Biochemist: What surface does the binder cover on this flavodoxin-like domain-containing protein from Halanaerobiales?

Structural biologist: Mostly loops, where exposed phenylalanines and an isoleucine sit among lysines and arginines. All structures and outcomes here are computed, not measured.

Biochemist: The target is: MQKILIIHSEEGNIEEIARGIAEGARKNGHQVDILSTRDRGRVVSFFPYDLILVGSPTRGIFKGKIGKDLPPYLRECKRTAGKTAMAFVTPRFFATTTALKKVMAELEKLGCFVKNFASLKNRGEAVRFGEKL

The starting binder, a three-helix minibinder, is: FSLSEEERAELKELVKAEWRLQAAEDGNPNEELSEAEYDGLVDAFVAKSVEELGILSFEGMADILRASIVEMAQ

The two are predicted to dock like this:
């Protein structure tokens, strides 16, 4: 059993993906908390968690963008250095890899060890991914 | 499937607009591609639209680019 935190941007369909990951992980006996970047004003600490997942929709067609609210939200999180993390995005045209790299870079700025990453098209893929955590 | 010269020129202008918005957000507002590089992006985008989405019209392709431009400009 691990304690897992999933943080997702407030944009796009990424919330459904985050809930799918949580569903799969809970079936595998993990404790999962989900936070949206919409929930401002609370102090978020990574300290209690064994694994941090951070997700954003992929925006753009060629170079790729992530949710605008995600980087400032992550910068307010505490006790982030040394935590194991994973990045996830939804796929889009030619932009998926760049968006994924941007999420990973944000986690690296926090001192996280980025263990893995995923591109998850829909809730079904997200549930299957969560089951393997 | 093929685009008229006018349709391709319009699509190319939309590709340029979308690229420039992405570059500006990345902090590189003066980043610019050659005309040949933009032609390559148009060709790749057209191929992807046909292959993955089954879109066989200028208007369908232009709508995708316009929606992305609107989204990024907000």
């Amino acid at each position: 059993m691990q304690k897992i935190l999933i943080i997702h941007s407030e944009e796009g369909n990424i919330e459904e993906i985050a809930r799918g990951i949580a569903e799969g992980a809970r079936k595998n006996g993990h404790q999962v908390d989900i936070l949206s970047t919409r929930d401002r004003g609370r102090v978020v600490s990574f300290f209690p968690y064994d694994l941090i997942l951070v997700g954003s929709p992929t925006r753009g067609i060629f170079k790729g963008k992530i949710g605008k609210d995600l980087p400032p939200y992550l910068r307010e999180c505490k006790r982030t250095a040394g935590k194991t993390a994973m990045a996830f995005v939804t796929p889009r045209f030619f932009a998926t890899t760049t968006a994924l790299k941007k999420v990973m870079a944000e986690l690296e700025k926090l001192g996280c060890f980025v263990k893995n990453f995923a591109s998850l098209k829909n809730r079904g893929e997200a549930v299957r991914f969560g089951e393997k955590l | 499937f093929s685009l008229s010269e006018e349709e391709r020129a319009e699509l190319k202008e939309l590709v340029k607009a979308e690229w420039r918005l992405q570059a500006a957000e990345d902090g590189n507002p003066n980043e610019e591609l050659s005309e040949a590089e933009y032609d390559g992006l148009v060709d790749a985008f057209v191929a992807k639209s046909v292959e993955e989405l089954g879109i066989l019209s200028f208007e369908g392709m232009a709508d995708i680019l316009r929606a992305s431009i609107v989204e990024m400009a907000q």

Calling the best design so far the incumbent, is predicted binding better or worse with Leu41 to Arg?

Structural biologist: Most likely neither, so the start stays. In helix 2, either side chain rests against the target's Phe62; arginine's hydrocarbon stem may stand in for leucine.

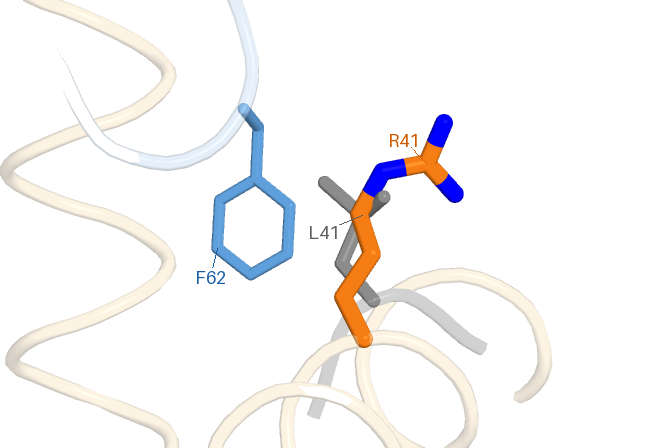
Leu41 to Arg beside Phe62, with the old side chain gray, the new one orange and target residues blue. The close-ups each come from a single predicted structure, whose polar contacts are dashed; the description keeps to bonds found in a majority of the models.

Biochemist: Would Lys48 to Trp count as affinity maturation?

Structural biologist: No, predicted affinity erodes. Both residues reach from helix 2 to the target's Phe93 and Phe94, so the ring finds no new partner there. Contacts shift elsewhere, including loss of the salt bridge between binder Glu71 and target Arg59.

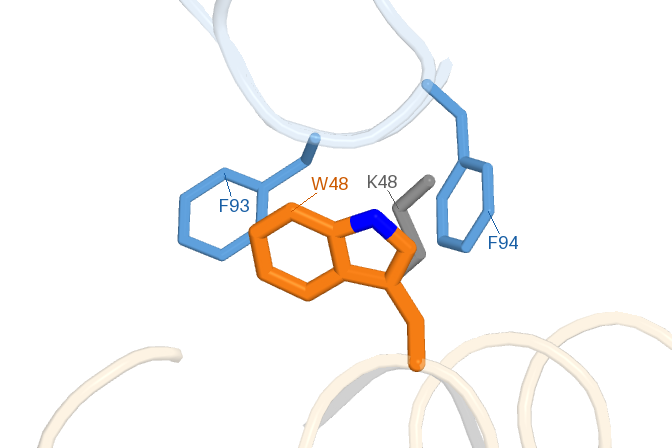
Lys48 to Trp beside the target's Phe93 and Phe94.

Biochemist: My budget only covers swaps that improve binding. Does Leu53 to Tyr qualify?

Structural biologist: It qualifies; predicted binding goes up, and this becomes the incumbent. Leucine, in helix 2, only lies against the target's Phe93. Tyrosine does that and hydrogen-bonds to its backbone, which probably outweighs a salt bridge lost between binder Asp26 and target Lys63.

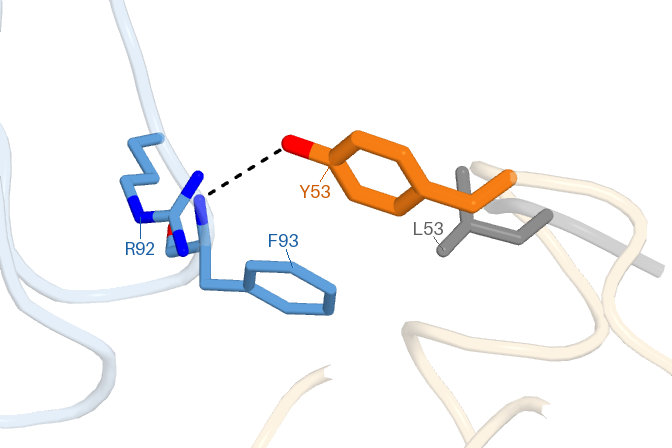
Leu53 to Tyr beside the target's Arg92 and Phe93.

Biochemist: Would Ala23 to Ser bind less well than the incumbent?

Structural biologist: No, about as well in the prediction, so it isn't kept. Alanine in helix 1 grazes the target's Lys63, and serine hydrogen-bonds to it. Such a bond may gain little over bonding with water.

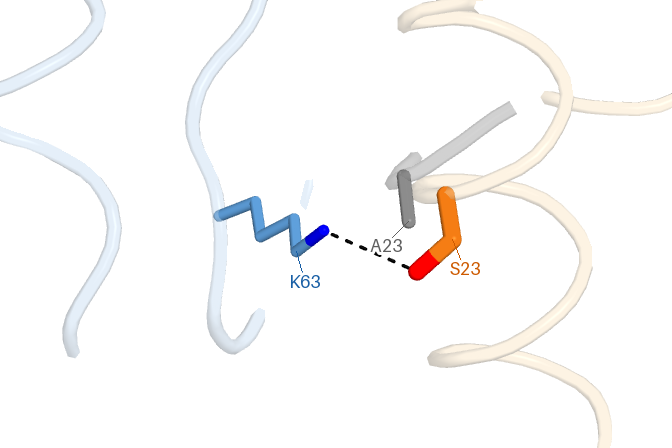
Ala23 to Ser beside the target's Lys63.

Biochemist: Tell me whether Phe45 to Val affects binding.

Structural biologist: It seems to: modelled binding weakens. From helix 2, the ring spans the target's Ile61, Phe62 and Phe93. Valine reaches only Phe62, presumably too short to bridge the two loops.

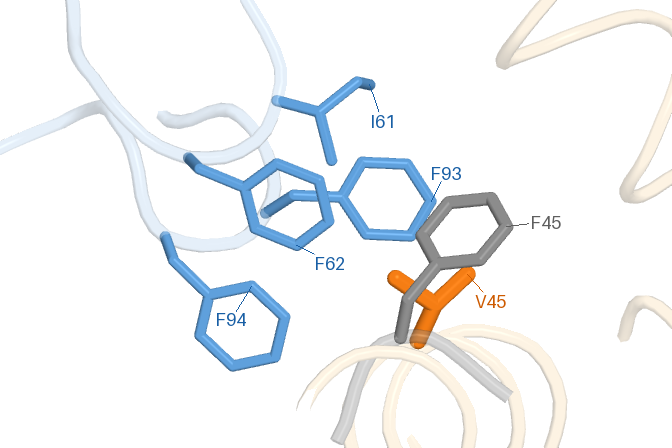
Phe45 to Val among the target's Ile61, Phe62, Phe93 and Phe94.

Biochemist: Is the binder improved by Tyr53 to Leu, Ile64 to Leu and Ser68 to Gly together?

Structural biologist: It appears not; predicted binding worsens greatly. Both leucines still meet the target's Phe93, but the tyrosine's hydrogen bond is gone. Gly68 nearly loses serine's contact with target Ile61 and may loosen helix 3. Undoing the tyrosine probably hurts, but the other shares are unknown.

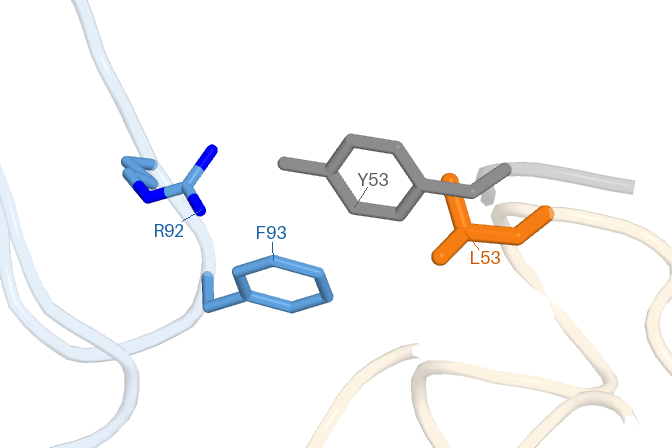
Tyr53 to Leu beside the target's Arg92 and Phe93.

Biochemist: Is binding better or worse with Ala23 to Leu, Ala44 to His and Lys48 to Arg?

Structural biologist: Worse, the prediction says. Position 23 still only brushes the target's Lys63, and 44 still meets its Phe94. Arg48 keeps lysine's contacts and adds a hydrogen bond to the Phe93 backbone. These contacts don't explain the decline.

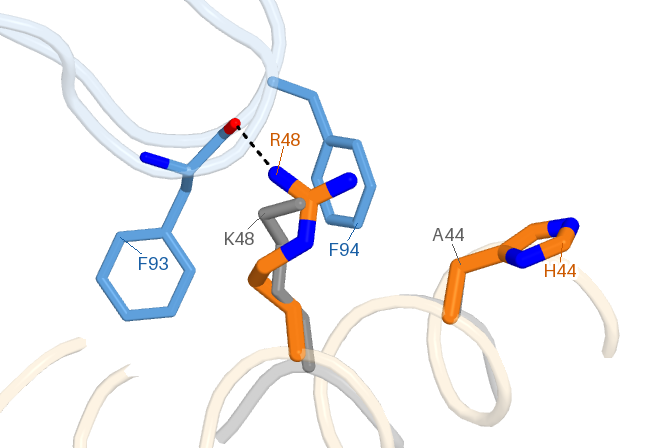
Lys48 to Arg and Ala44 to His beside the target's Phe93 and Phe94.

Biochemist: Would Glu18 to Gln, Gln22 to Tyr and Leu65 to Met mature affinity?

Structural biologist: No, predicted affinity erodes sharply, and the binder can't be placed reliably. In the incumbent, Glu18 and Gln22 of helix 1 hydrogen-bond to the target's backbone at Ile61 and Gly64 respectively, while Leu65 of helix 3 touches Ile61. Disturbing them together may unseat that loop.

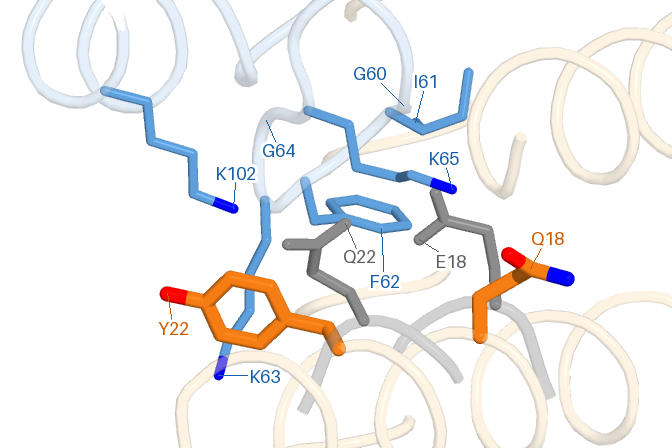
Gln22 to Tyr and Glu18 to Gln, laid onto the earlier design's pose beside target residues Gly60 to Lys65 and Lys102.

Biochemist: Does Lys48 to Phe earn a place in my budget?

Structural biologist: It doesn't; computed binding goes down. The ring meets the target's Phe93 and Phe94 as lysine does, but binder Tyr53 loses its hydrogen bond. Taken with tryptophan, this suggests a slender, flexible chain fits here better than a ring.

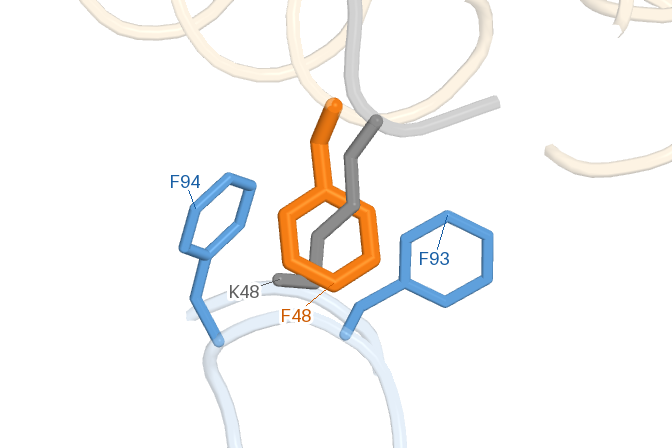
Lys48 to Phe beside the target's Phe93 and Phe94.

Biochemist: Would Glu31 to Arg bind less well than the incumbent?

Structural biologist: No, it's expected to bind about as well, and the incumbent stays. This loop position gives up its salt bridge to the target's Lys63 and has no lasting contact left. Binder Asp26 picks up that lysine, perhaps compensating.

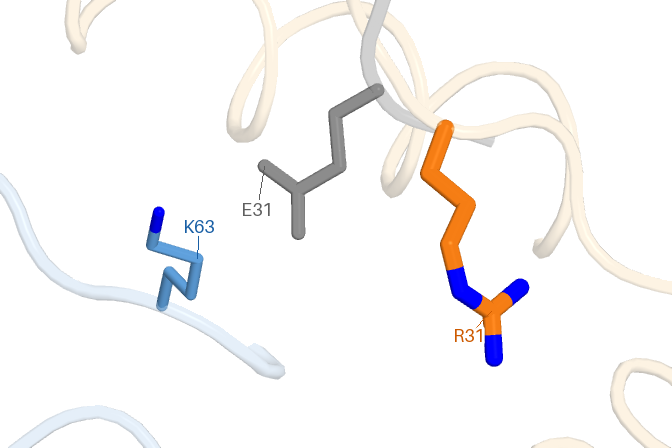
Glu31 to Arg near the target's Lys63.

Biochemist: Does Phe45 to Asn affect binding?

Structural biologist: It seems to: predicted binding weakens drastically. Like valine, asparagine keeps the target's Phe62 and loses Ile61 and Phe93. It also puts a polar amide in a greasy site, which may explain the larger drop.

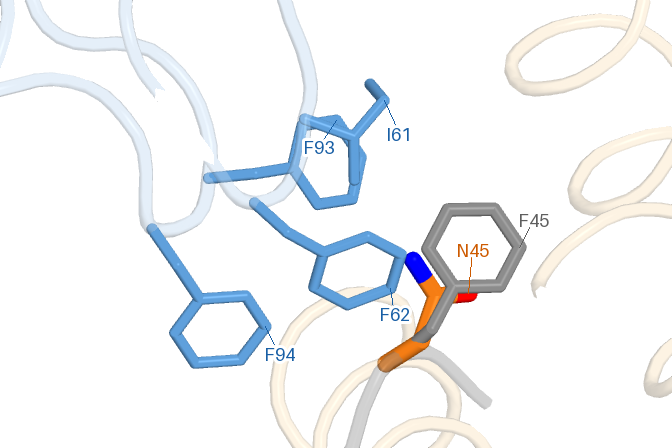
Phe45 to Asn among the target's Ile61, Phe62, Phe93 and Phe94.

Biochemist: Is the binder improved by Glu18 to Asp, Gln22 to Glu and Ala23 to Ser?

Structural biologist: It appears so, by a large predicted margin, making this the incumbent. Gln22 touches the target's Lys63 and Lys65 and bonds to Gly64; Glu22 instead nestles into the loop, hydrogen-bonding to the backbone of Ile61, Phe62 and Lys63, while its own backbone bonds to Lys65. A carboxylate suits backbone NH groups, especially among lysines.

The shorter Asp18 gives up its bond to target Ile61, possibly making room, and Ser23 bonds to Lys63. Binder Glu25 also moves its salt bridge from target Lys65 to Arg59. Serine alone makes no difference earlier, but this variant can't apportion the credit.

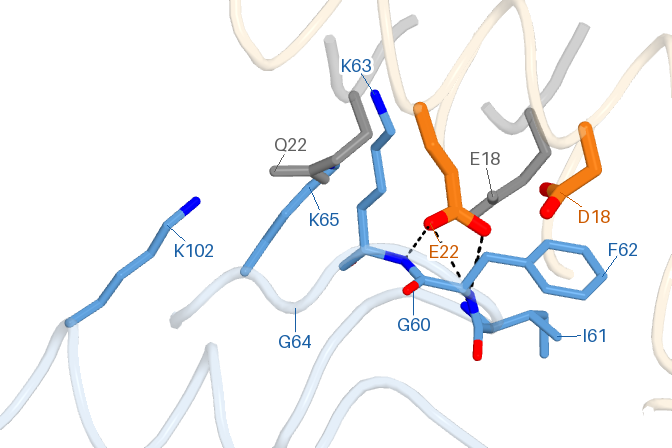
Gln22 to Glu and Glu18 to Asp beside target residues Gly60 to Lys65 and Lys102.

Biochemist: Is binding better or worse with Asp18 to Leu, Trp19 to Arg and Glu22 to Lys?

Structural biologist: Far worse, as modelled. Leu18 gains packing on the target's Ile61 and Phe62, but Arg19 loses tryptophan's hold on Phe62 and Lys63. Lys22 drops glutamate's hydrogen bonds and brings positive charge near target Lys102. Lost packing, lost bonds and repulsion could all contribute.

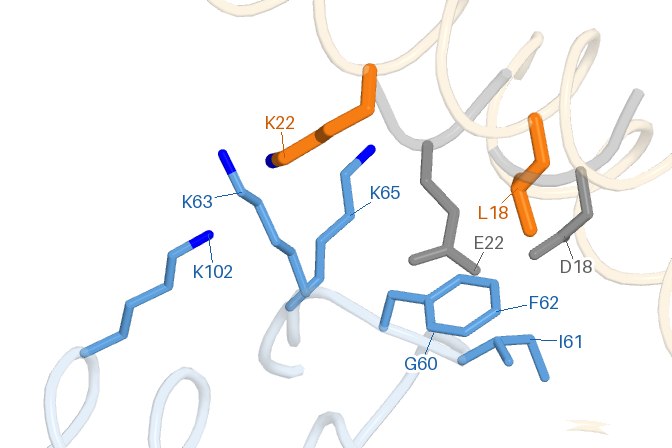
Glu22 to Lys and Asp18 to Leu beside the target's Gly60 to Lys63, Lys65 and Lys102.

Biochemist: Would Glu22 to Asp, Ser49 to Met and Leu65 to Lys count as maturing affinity?

Structural biologist: No, predicted affinity falls steeply, with no trustworthy placement of the binder. Aspartate may be too short for glutamate's backbone bonds. But Ser49 lies near the target's Phe93, and Leu65 near Ile61 and Phe62, so added bulk or charge there could also be responsible.

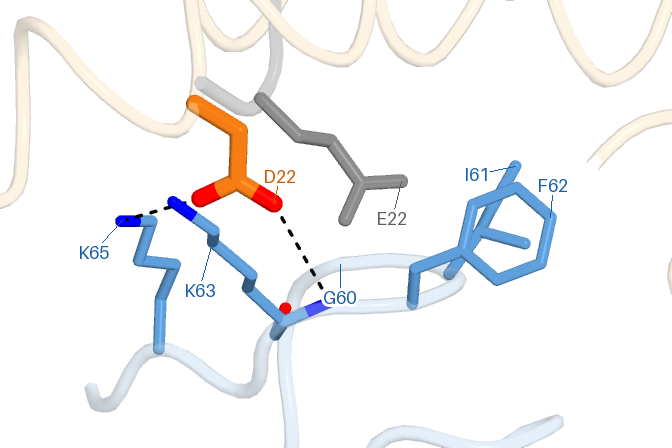
Glu22 to Asp beside the target's Gly60 to Lys63 and Lys65.

Biochemist: Does Glu25 to Gly qualify for the budget?

Structural biologist: It doesn't; expected binding goes down. Glycine loses the salt bridge to the target's Arg59 and the contact with its Lys65, and binder Glu22 and Asp26 also let go of that lysine. Glycine may destabilize helix 1 too.

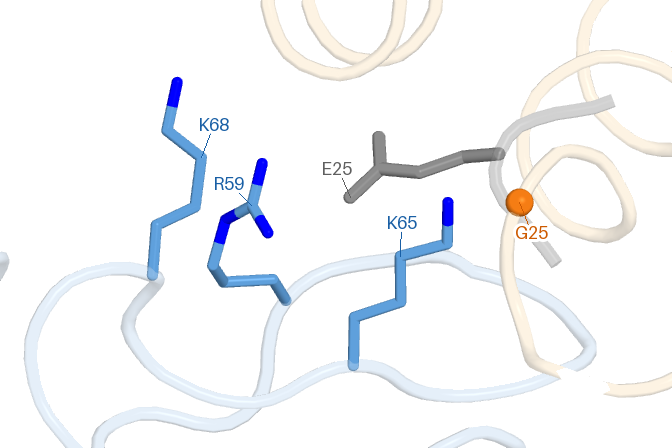
Glu25 to Gly near the target's Arg59, Lys65 and Lys68.

Biochemist: Would Glu22 to Met bind less well than the incumbent?

Structural biologist: Yes, less well in the prediction. Methionine still lies along the target's Lys63 and Lys65 but makes none of glutamate's hydrogen bonds. This lone swap suggests the carboxylate matters, beyond simply having a long side chain.

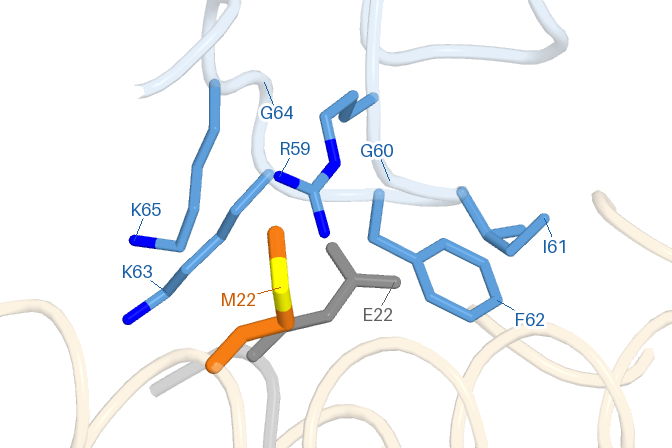
Glu22 to Met beside target residues Arg59 to Lys65.

Biochemist: Tell me whether Lys48 to Leu, Glu71 to Asp and Met72 to Gln affect binding.

Structural biologist: They seem to: computed binding weakens. Leu48 retains the target's Phe93 and Phe94, and Asp71 retains the bridge to Arg59. Gln72, in helix 3, trades packing on Arg59 and Lys65 for a hydrogen bond to Lys65, while binder Glu22 loses that lysine. No one swap can be blamed.

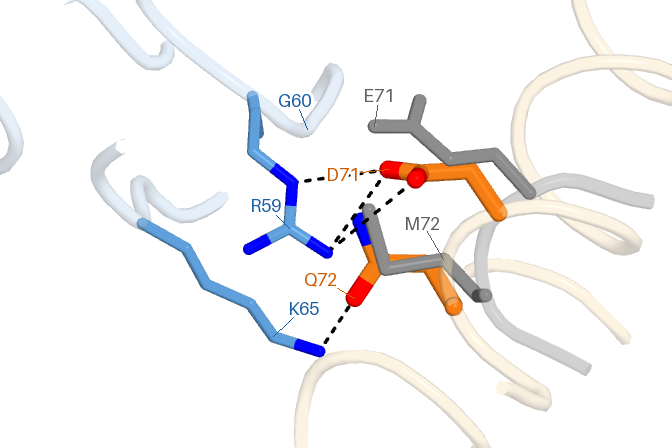
Met72 to Gln and Glu71 to Asp beside the target's Arg59, Gly60 and Lys65.

Biochemist: Is the binder improved by Glu22 to Val?

Structural biologist: It appears not; predicted binding worsens greatly. Like methionine, valine keeps only the contacts with the target's Lys63 and Lys65, without hydrogen bonds. Being short, branched and less suited to a helix may account for the further loss.

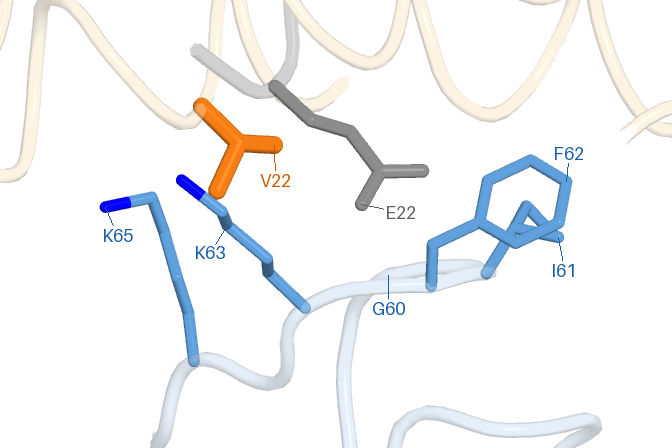
Glu22 to Val beside the target's Gly60 to Lys63 and Lys65.

Biochemist: Which design comes out best overall?

Structural biologist: The one carrying Glu18 to Asp, Gln22 to Glu, Ala23 to Ser and Leu53 to Tyr. Its interface is confidently modelled, and it's predicted to bind far better than the start.

Its sequence is: FSLSEEERAELKELVKADWRLESAEDGNPNEELSEAEYDGLVDAFVAKSVEEYGILSFEGMADILRASIVEMAQ

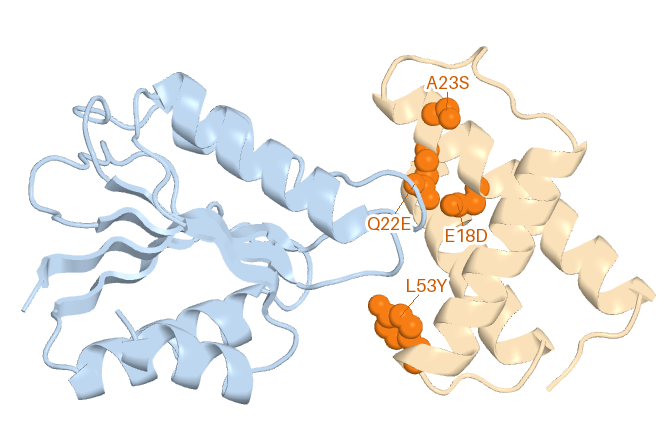
The final complex, with the target pale blue, the binder pale orange and side chains that differ from the start as orange spheres.

Biochemist: So what does this target want from a binder?

Structural biologist: The predictions favor hydrophobic cover combined with hydrogen bonds to its loop backbones. On the binder, that means glutamate at 22 for the backbone from target Ile61 to Lys63, a large ring at 45 spanning Ile61, Phe62 and Phe93, and tyrosine at 53 to both touch and bond to Phe93. Binder Trp19 helps cover Phe62, though it's never swapped alone.

Around these, the favored design sets acids such as Glu25 against the target's positive charges and keeps lysine at 48, while 31 and 41 tolerate arginine. The predictions argue against hydrophobic replacements at 22, small side chains at 45, aromatic rings at 48 and glycine at 25.